Mutations of a Minibinder on a Substrate Binding Domain from Klebsiella variicola

The surface that the binder covers on its target, a substrate binding domain-containing protein from Klebsiella variicola, is mixed in character. It combines aromatic and aliphatic patches with a cluster of arginines, an exposed acid and several polar side chains.

Target sequence: MQRARTALDELSAASREVGDFAATPQGTLRVSLPVTFGRELIAPMFPDFLQAYPDIRLDAHFLDRRVDIVAEGFDAVIRLGNVRDSTLTGRELGAFRSQLIASPAYLQRYGEPTHPEQLAAHRCLGFTHHPDWPYWILENGREHIQVTPAGPLTTNISEALLTAVIRATGIALLPGWMVNQAVQCGELVRVLPDWRSAARVSVYALMPPDTLVPAKTRVFIDAVCQQLASSPLWQDELKR

Among the aromatic and aliphatic residues of this surface are F37, L80, F96, F127, W133, Y135, I137, W177 and V201. The arginines R65, R66, R79 and R84 give one side a positive charge, while D132 offers a negative one, and H129, H144 and Q146 add polar character. The binder is a minibinder of 68 residues, built from helices and ending in a C-terminal loop.

Starting sequence: SFLDILLSLPQETLIAAKEEILRILREALKENNEDGDSDEEIDKKAKNIWIKIWFADKRKNGDDEYYF

Folding the sequences together gives this model.
Amino acid sequence: MQRARTALDELSAASREVGDFAATPQGTLRVSLPVTFGRELIAPMFPDFLQAYPDIRLDAHFLDRRVDIVAEGFDAVIRLGNVRDSTLTGRELGAFRSQLIASPAYLQRYGEPTHPEQLAAHRCLGFTHHPDWPYWILENGREHIQVTPAGPLTTNISEALLTAVIRATGIALLPGWMVNQAVQCGELVRVLPDWRSAARVSVYALMPPDTLVPAKTRVFIDAVCQQLASSPLWQDELKR
Amino acid sequence: SFLDILLSLPQETLIAAKEEILRILREALKENNEDGDSDEEIDKKAKNIWIKIWFADKRKNGDDEYYF
């Protein structure tokens, strides 16, 4: 009895020691991401991330609503906007600004504005979740100008604006990461290229209040940072 | 002061009363027009004050969250 107990204890200790040495990222990782930002800029890394960490099960939720990270059981939340809750563990990943864009066909028909005040004569497409709504507050490095956008479409989903602006419906104020591919291929052009939204939208990774971040969560956030840094769509306003 | 009142207003009130606030700001700037500003320059100064009120920390000091 005594020697069998001792052998079992030694096997249990060795099993724990192997587990400690293999402190590999593992388990279910439950994350929340903004719908469009997450799909366009973060989700593309998921296949390589899961190949690199085969013991992680990623449970990814794309949510355009306020998320309570603790009550809803998330390991990490990607949030757009300023964070005031000092009880959460947070890491700023970057920031972005929106820019004015239209299709060439729209500008051919309605003319190209040369100053923000002329936007009052244009079909301006509204996004109700954009910073400073119902205003567009634009800046050029020296001054601020407030515009009240008016036009045929106001929506709470920025992807609907992108579709509408490509189809020559009007001028929109949208993030660079959302429009850069369409601009590069000529579907869209920058309008008032010296002007941009005065609002800088910060990107945060939020985690539950804890002094120790689990390995699975740490490697996910690091992968998000690397994905943003390598993405041709991303323009980090923190570097400007 | 009038400025103190403006800084205490909620954003929806600022939106609803924008033109009246600008009218009052332009009148105050005209009464204190030591630099001889034109009407256009006074209007620009009033609009700049409005933007500063809009950005005041008291109005923007909650959590900001955006959904893109």
């Amino acid at each position: 009895m005594q020697r069998a107990r001792t052998a079992l204890d030694e096997l249990s200790a060795a099993s724990r020691e192997v587990g400690d040495f293999a402190a590999t990222p593992q388990g279910t990782l439950r994350v929340s991401l903004p719908v469009t930002f997450g799909r366009e800029l973060i989700a593309p890394m998921f296949p390589d991330f899961l190949q690199a960490y085969p013991d992680i099960r990623l449970d990814a939720h794309f949510l355009d609503r306020r998320v309570d990270i603790v009550a809803e059981g998330f390991d990490a939340v990607i949030r757009l906007g300023n964070v005031r809750d000092s009880t959460l563990t947070g890491r700023e990943l970057g920031a972005f600004r929106s820019q004015l864009i239209a299709s060439p066909a729209y500008l051919q028909r309605y003319g190209e504005p040369t100053h923000p005040e002329q936007l009052a004569a244009h079909r301006c497409l509204g996004f109700t979740h954009h910073p400073d709504w119902p205003y567009w507050i634009l800046e050029n490095g020296r001054e601020h100008i407030q515009v009240t956008p008016a036009g045929p479409l106001t929506t709470n989903i920025s992807e609907a604006l992108l579709t509408a602006v490509i189809r020559a419906t009007g001028i929109a104020l949208l993030p660079g990461w959302m429009v850069n591919q369409a601009v590069q291929c000529g579907e869209l052009v920058r309008v008032l290229p010296d002007w941009r939204s005065a609002a800088r939208v910060s990107v945060y990774a939020l985690m539950p209040p804890d002094t120790l971040v689990p390995a699975k969560t740490r490697v996910f956030i690091d992968a998000v940072c690397q994905q943003l840094a390598s993405s041709p769509l991303w323009q980090d306003e923190l570097k400007r | 002061s009038f400025l103190d009142i403006l800084l205490s207003l909620p954003q929806e009130t600022l939106i609803a009363a924008k033109e009246e606030i600008l009218r009052i700001l332009r009148e105050a700037l005209k009464e204190n027009n030591e630099d001889g500003d034109s009407d256009e320059e006074i209007d620009k100064k009033a609009k700049n004050i409005w933007i500063k009120i809009w950005f005041a920390d008291k109005r923007k000091n909650g959590d900001d969250e955006y959904y893109f």

The starting design has no reliably predicted placement on the target, so its contacts cannot be described. Every structure and every outcome given here is computed; none is measured. Each mutant is built on the incumbent, the best design so far, and replaces it only if it is predicted to be better.

1. The first mutant carries E to D at position 65 and F to H at position 68. Taken together, these mutations appear to disfavor binding, and the starting design remains the incumbent. Both residues lie in the C-terminal loop. The first mutation keeps the negative charge on a shorter side chain, and the second exchanges a hydrophobic ring for a more polar one. Neither design has a dependable modelled pose, so no contact explains the result.

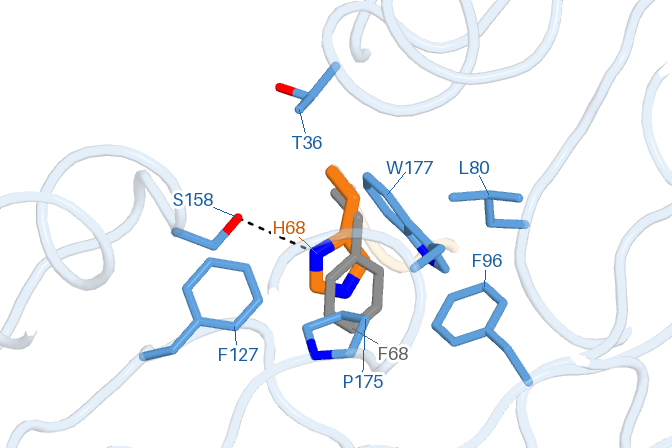
Close-up of F to H at position 68, with the old side chain in gray, the new one in orange and target residues T36, L80, F96, F127, S158, P175 and W177 in blue. These views use one predicted model apiece and draw its polar contacts as dashes; the text counts only contacts that most of the models share.

2. The next mutant combines K to A at position 18, in helix 2, with E to V at position 65, in the loop. Set against the incumbent, it is predicted to underperform, and it is not carried forward. Each mutation removes a charge, one positive and one negative. With no trustworthy pose before or after, the loss cannot be traced to either.

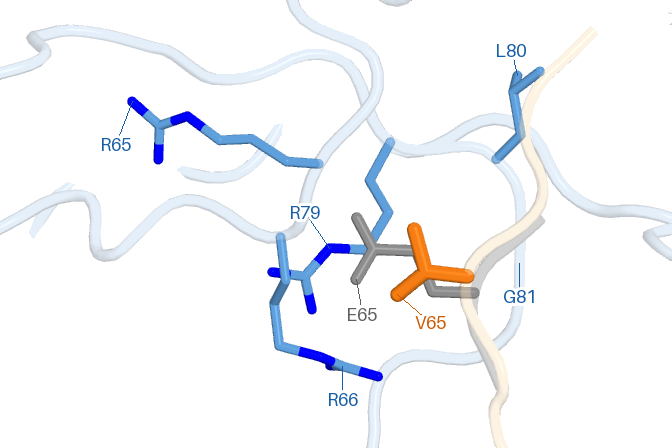
Close-up of E to V at position 65, with target residues R65, R66, R79, L80 and G81.

3. Here Y to N at position 67 and F to N at position 68 alter the end of the loop. With both applied, binding to the target is presumably reduced, and the incumbent stands. Two aromatic rings give way to small polar side chains. A loss of hydrophobic surface may contribute, but the interface is not resolved in either model.

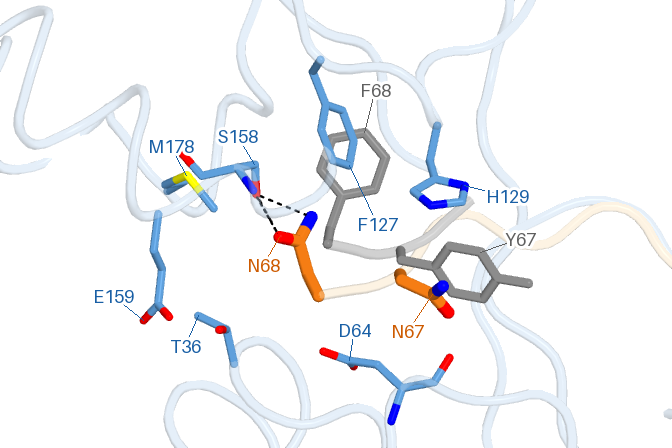
Close-up of Y to N at position 67 and F to N at position 68, with target residues T36, D64, F127, H129, S158, E159 and M178.

4. This mutant has W to K at position 54, in helix 3, and Y to G at position 67, in the loop. It is expected to bind less tightly than the incumbent, which is kept. A large aromatic side chain becomes a flexible charged one, and a second aromatic side chain disappears altogether. The models place neither design securely, so the two effects cannot be separated.

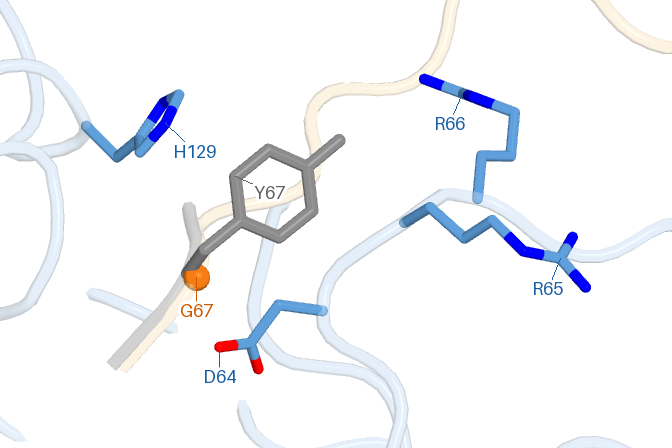
Close-up of Y to G at position 67, with target residues D64, R65, R66 and H129.

5. The mutations are I to K at position 15, in helix 2, and Y to L at position 67. Together they render the binder less potent, by prediction, and the incumbent is unchanged. The first puts a charge where there was a hydrophobic side chain; the second keeps hydrophobic character but loses the ring and its hydroxyl. Again there are no reliable contacts from which to argue.

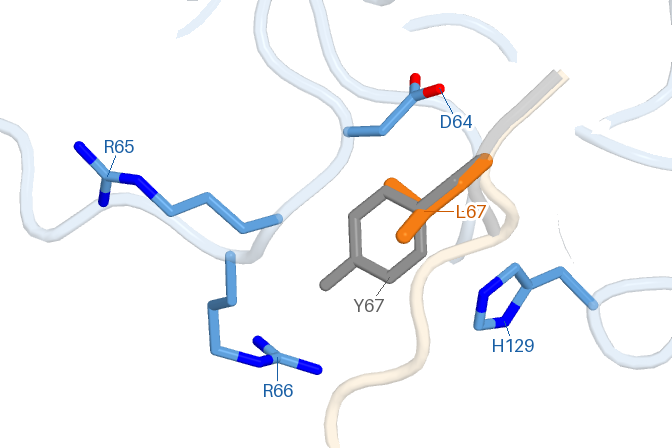
Close-up of Y to L at position 67, with target residues D64, R65, R66 and H129.

6. Position 18 changes from K to M and position 65 from E to Y. Predicted binding by this mutant trails that of the incumbent, which remains in place. As in the second mutant, both charges are lost, this time to larger side chains. The pose is still undefined on both sides of the comparison, and the cause stays open.

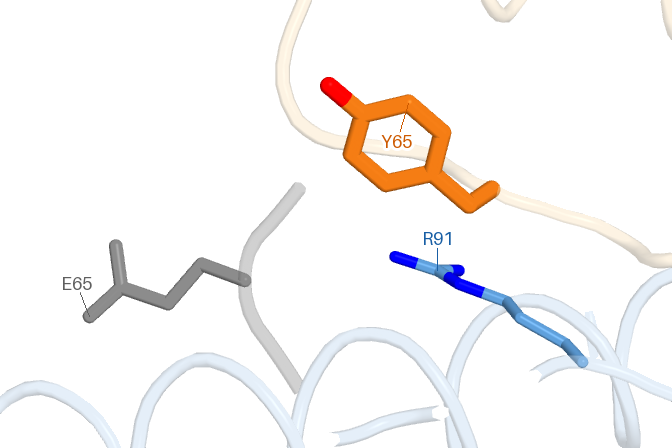
Close-up of E to Y at position 65, with the old binder laid onto the new pose and target residue R91 drawn.

7. This mutant joins I to V at position 15 with K to R at position 58, in helix 3. Taken together, the mutations appear to favor binding, and the mutant becomes the incumbent. A defined interface is now predicted: V15 rests against P134 and Y135 of the target, and R58 forms a salt bridge with D132. Lysine is also positively charged, so charge alone does not account for the gain, and the two contributions are not isolated.

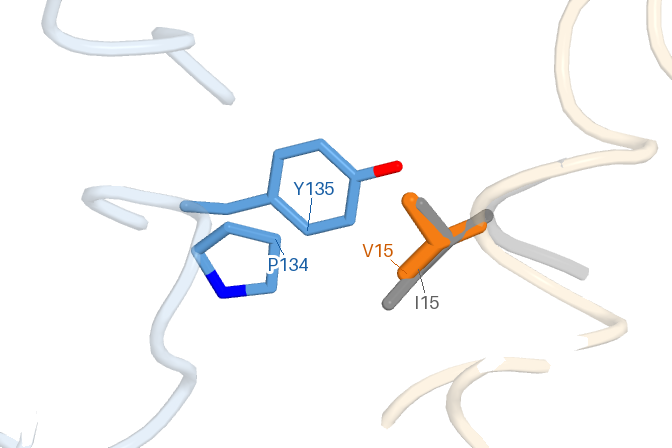
Close-up of I to V at position 15, with target residues P134 and Y135.

8. The loop now receives E to S at position 65 and Y to E at position 66. Set against the incumbent, the mutant is predicted to underperform by a wide margin, and it is dropped. In the incumbent, E65 forms salt bridges with R66 and R79 of the target, while Y66 packs against L80, G81, P131 and V201 and shares a backbone-to-backbone hydrogen bond with L80. No reliable pose survives. Plausibly, serine's lack of charge and glutamate's lack of a ring both matter.

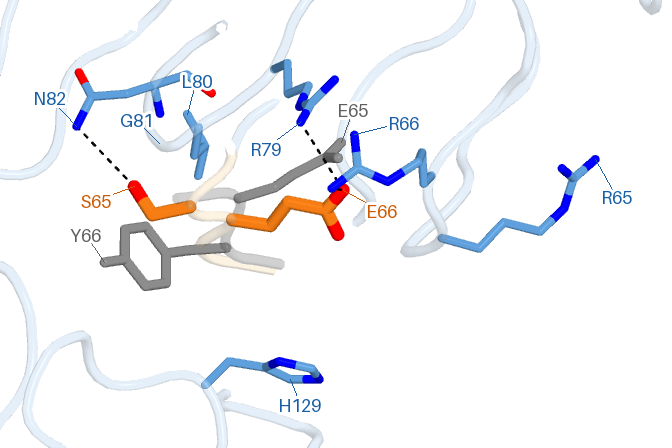
Close-up of E to S at position 65 and Y to E at position 66, with target residues R65, R66, R79, L80, G81, N82 and H129.

9. The mutations are K to R at position 18 and E to G at position 65. With both applied, binding is presumably enhanced, and the mutant becomes the incumbent. R18 keeps the contact that K18 makes with Y135, whereas G65 gives up the salt bridges with R66 and R79 and only grazes L80. Elsewhere, D64 replaces D63 as the salt-bridge partner of R66 and loses its backbone hydrogen bond with N82; F55 gains contact with A198, and F68 loses H130. This mixed balance does not clearly explain the improvement.

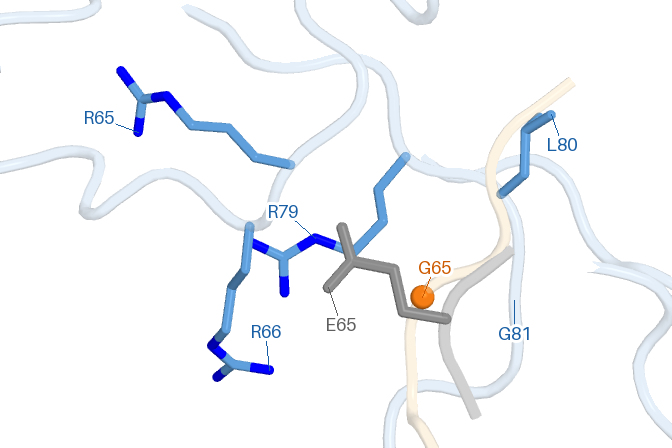
Close-up of E to G at position 65, with target residues R65, R66, R79, L80 and G81.

10. This mutant carries W to L at position 50, in helix 3, and D to S at position 64, in the loop. It is expected to bind far less tightly, and the incumbent stays. W50 packs on Y135 and hydrogen-bonds to Q146; D64 pairs with R66 and lies against R84. The new model shows no dependable pose. Leucine cannot form a side-chain hydrogen bond and serine carries no charge, so either change could be costly.

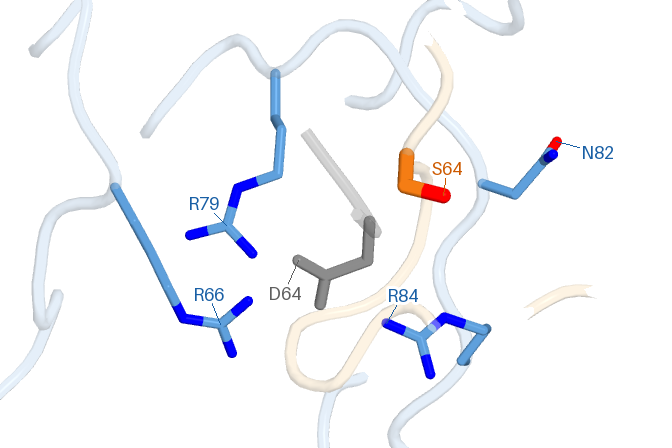
Close-up of D to S at position 64, with the variant laid onto the earlier design's pose and target residues R66, R79, N82 and R84.

11. Here R to N at position 18 is paired with I to E at position 51, in helix 3. The pair renders the binder far less potent, by prediction, and is not kept. R18 contacts Y135, and I51 packs against H144 and Q146; neither contact can be reliably placed afterwards. A charged glutamate probably suits the site of a packed hydrophobic side chain poorly, though the shorter N18 may also contribute.

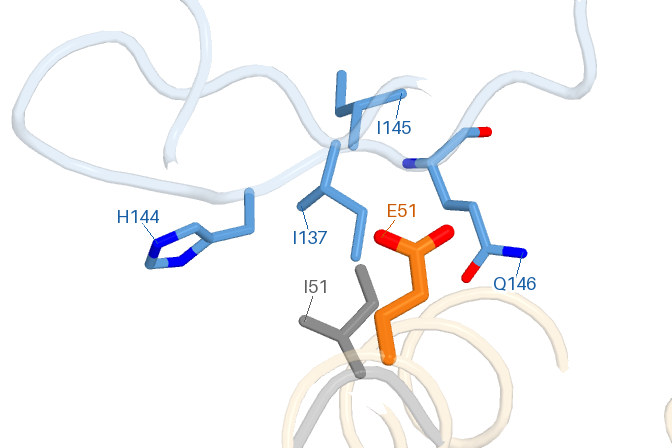
Close-up of I to E at position 51, with the variant laid onto the earlier design's pose and target residues I137, H144, I145 and Q146.

12. Two neighbouring loop residues change, Y to D at position 66 and Y to F at position 67. Predicted binding by this mutant falls far behind that of the incumbent, which is retained. Y66 packs on G81, P131 and V201, and Y67 packs on D64, R65 and H129 while its side chain hydrogen-bonds to the backbone of R66. Phenylalanine keeps the ring but lacks the hydroxyl, and aspartate lacks a ring, so both mutations may remove useful contacts.

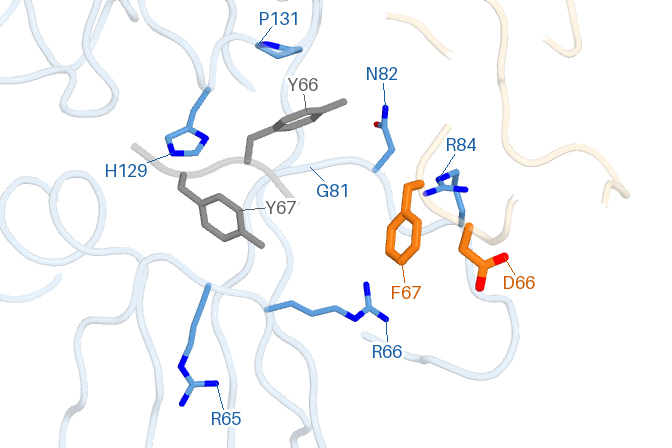
Close-up of Y to D at position 66 and Y to F at position 67, with the variant laid onto the earlier design's pose and target residues R65, R66, G81, N82, R84, H129 and P131.

13. The mutations are V to L at position 15 and R to L at position 58. Taken together, they appear to disfavor binding strongly, and the incumbent is unchanged. V15 packs on P134 and Y135, but R58 by now touches P131 and D132 only lightly. Leucine is larger than valine and may fit less well at position 15; the loss of positive charge near D132 is an alternative that this pairing cannot exclude.

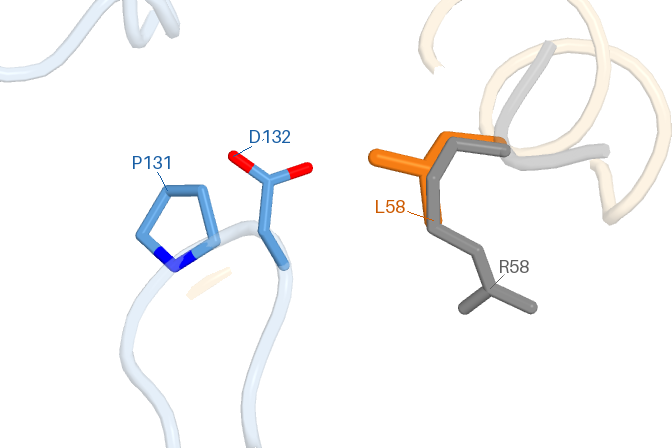
Close-up of R to L at position 58, with target residues P131 and D132.

14. This mutant has W to Y at position 54 and N to D at position 61, both in helix 3. Set against the incumbent, it is predicted to be much the weaker, and it is discarded. W54 hydrogen-bonds to D132 and packs on D132, Y135 and I137, whereas N61 has no lasting contact with the target. Tyrosine is aromatic but smaller, which may leave this site less well filled.

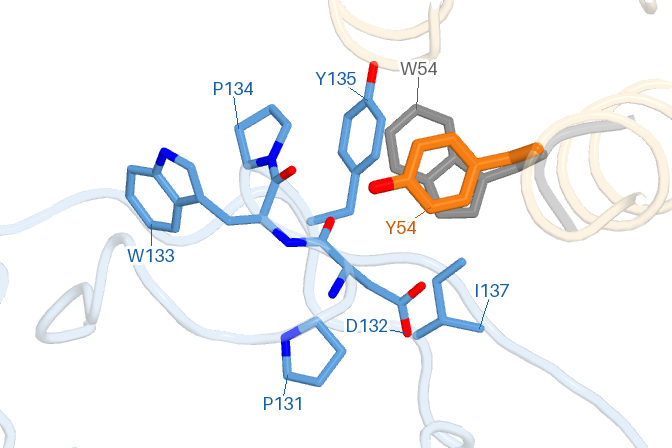
Close-up of W to Y at position 54, with the variant laid onto the earlier design's pose and target residues P131, D132, W133, P134, Y135 and I137.

15. Position 18 changes from R to Q, and position 38, in a loop, from S to T. With both applied, binding is presumably enhanced, and the mutant becomes the incumbent. Q18 still packs on Y135 and now hydrogen-bonds to both Y135 and Q146. Residue 38 has no steady contact with the target before or after. The added polar contacts of Q18 are therefore the likelier source of the gain, though the mutations are not separated.

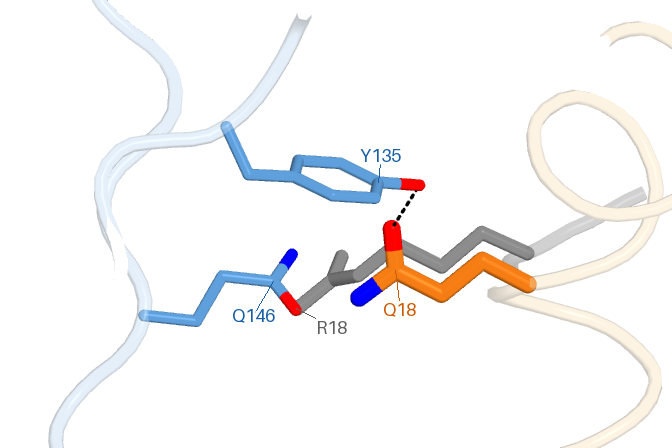
Close-up of R to Q at position 18, with target residues Y135 and Q146.

16. Two loop mutations, D to P at position 63 and G to V at position 65, make up this mutant. It is expected to bind more tightly, and it becomes the incumbent. P63 keeps only the slight contact with N82 and R84 that D63 had. V65 packs on R79, where G65 made only faint contacts with L80, G81 and N82. Y67 also gains packing on H129, and F68 on V201. The larger side chain at position 65 may help, but the credit remains shared.

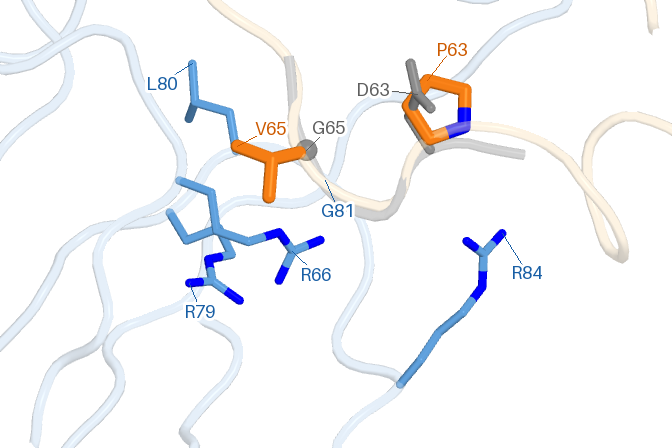
Close-up of D to P at position 63 and G to V at position 65, with target residues R66, R79, L80, G81 and R84.

17. The last mutant combines W to L at position 50 with Y to W at position 66. Together they render the binder far less potent, by prediction, and the incumbent stands. W50 packs on Y135 and hydrogen-bonds to Q146, while Y66 packs on L80, G81 and P131; no dependable pose remains. Since leucine cannot replace the hydrogen bond to Q146, position 50 may account for part of the loss, but the bulkier W66 could do so as well.

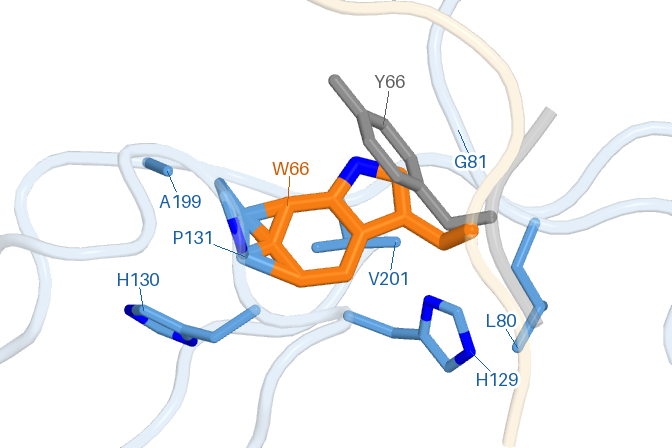
Close-up of Y to W at position 66, with target residues L80, G81, H129, H130, P131, A199 and V201.

The sixteenth mutant is thus the best design overall, predicted to be far better than the start and to have a well-defined interface. It differs from the start by V15, Q18, T38, R58, P63 and V65.

Final sequence: SFLDILLSLPQETLVAAQEEILRILREALKENNEDGDTDEEIDKKAKNIWIKIWFADRRKNGPDVYYF

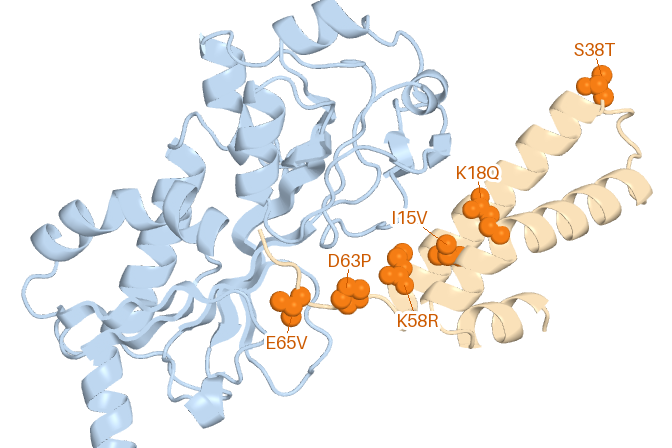
The whole final complex, with the target in pale blue, the binder in pale orange and the side chains that differ from the start shown as orange spheres.

What this target wants from a binder, so far as the predictions show, is a helical face rich in hydrophobic and aromatic side chains, followed by a closely fitting loop. On the helices, they favor a compact V15 against P134 and Y135, and Q18, which can both pack on Y135 and hydrogen-bond. W50 and W54 combine aromatic packing with hydrogen bonds to Q146 and D132 respectively, and every replacement tried at either position accompanies a loss. I51 and F55 supply hydrophobic contact around I137 and H144; a charge at position 51 is best avoided.

In the loop, the predictions favor an acid at position 64, facing R66, and tyrosine at positions 66 and 67. F68 reaches a hydrophobic pocket that includes L80, F96, F127 and W177, and its polar replacements fare worse. Position 65 is less clear-cut: glutamate, glycine and valine all occur in successive incumbents, yet valine also appears in an early mutant that loses. Its value seems to depend on the surrounding sequence. Because the mutations are always made in pairs, these preferences remain provisional, and testing them singly would be the natural way to settle them.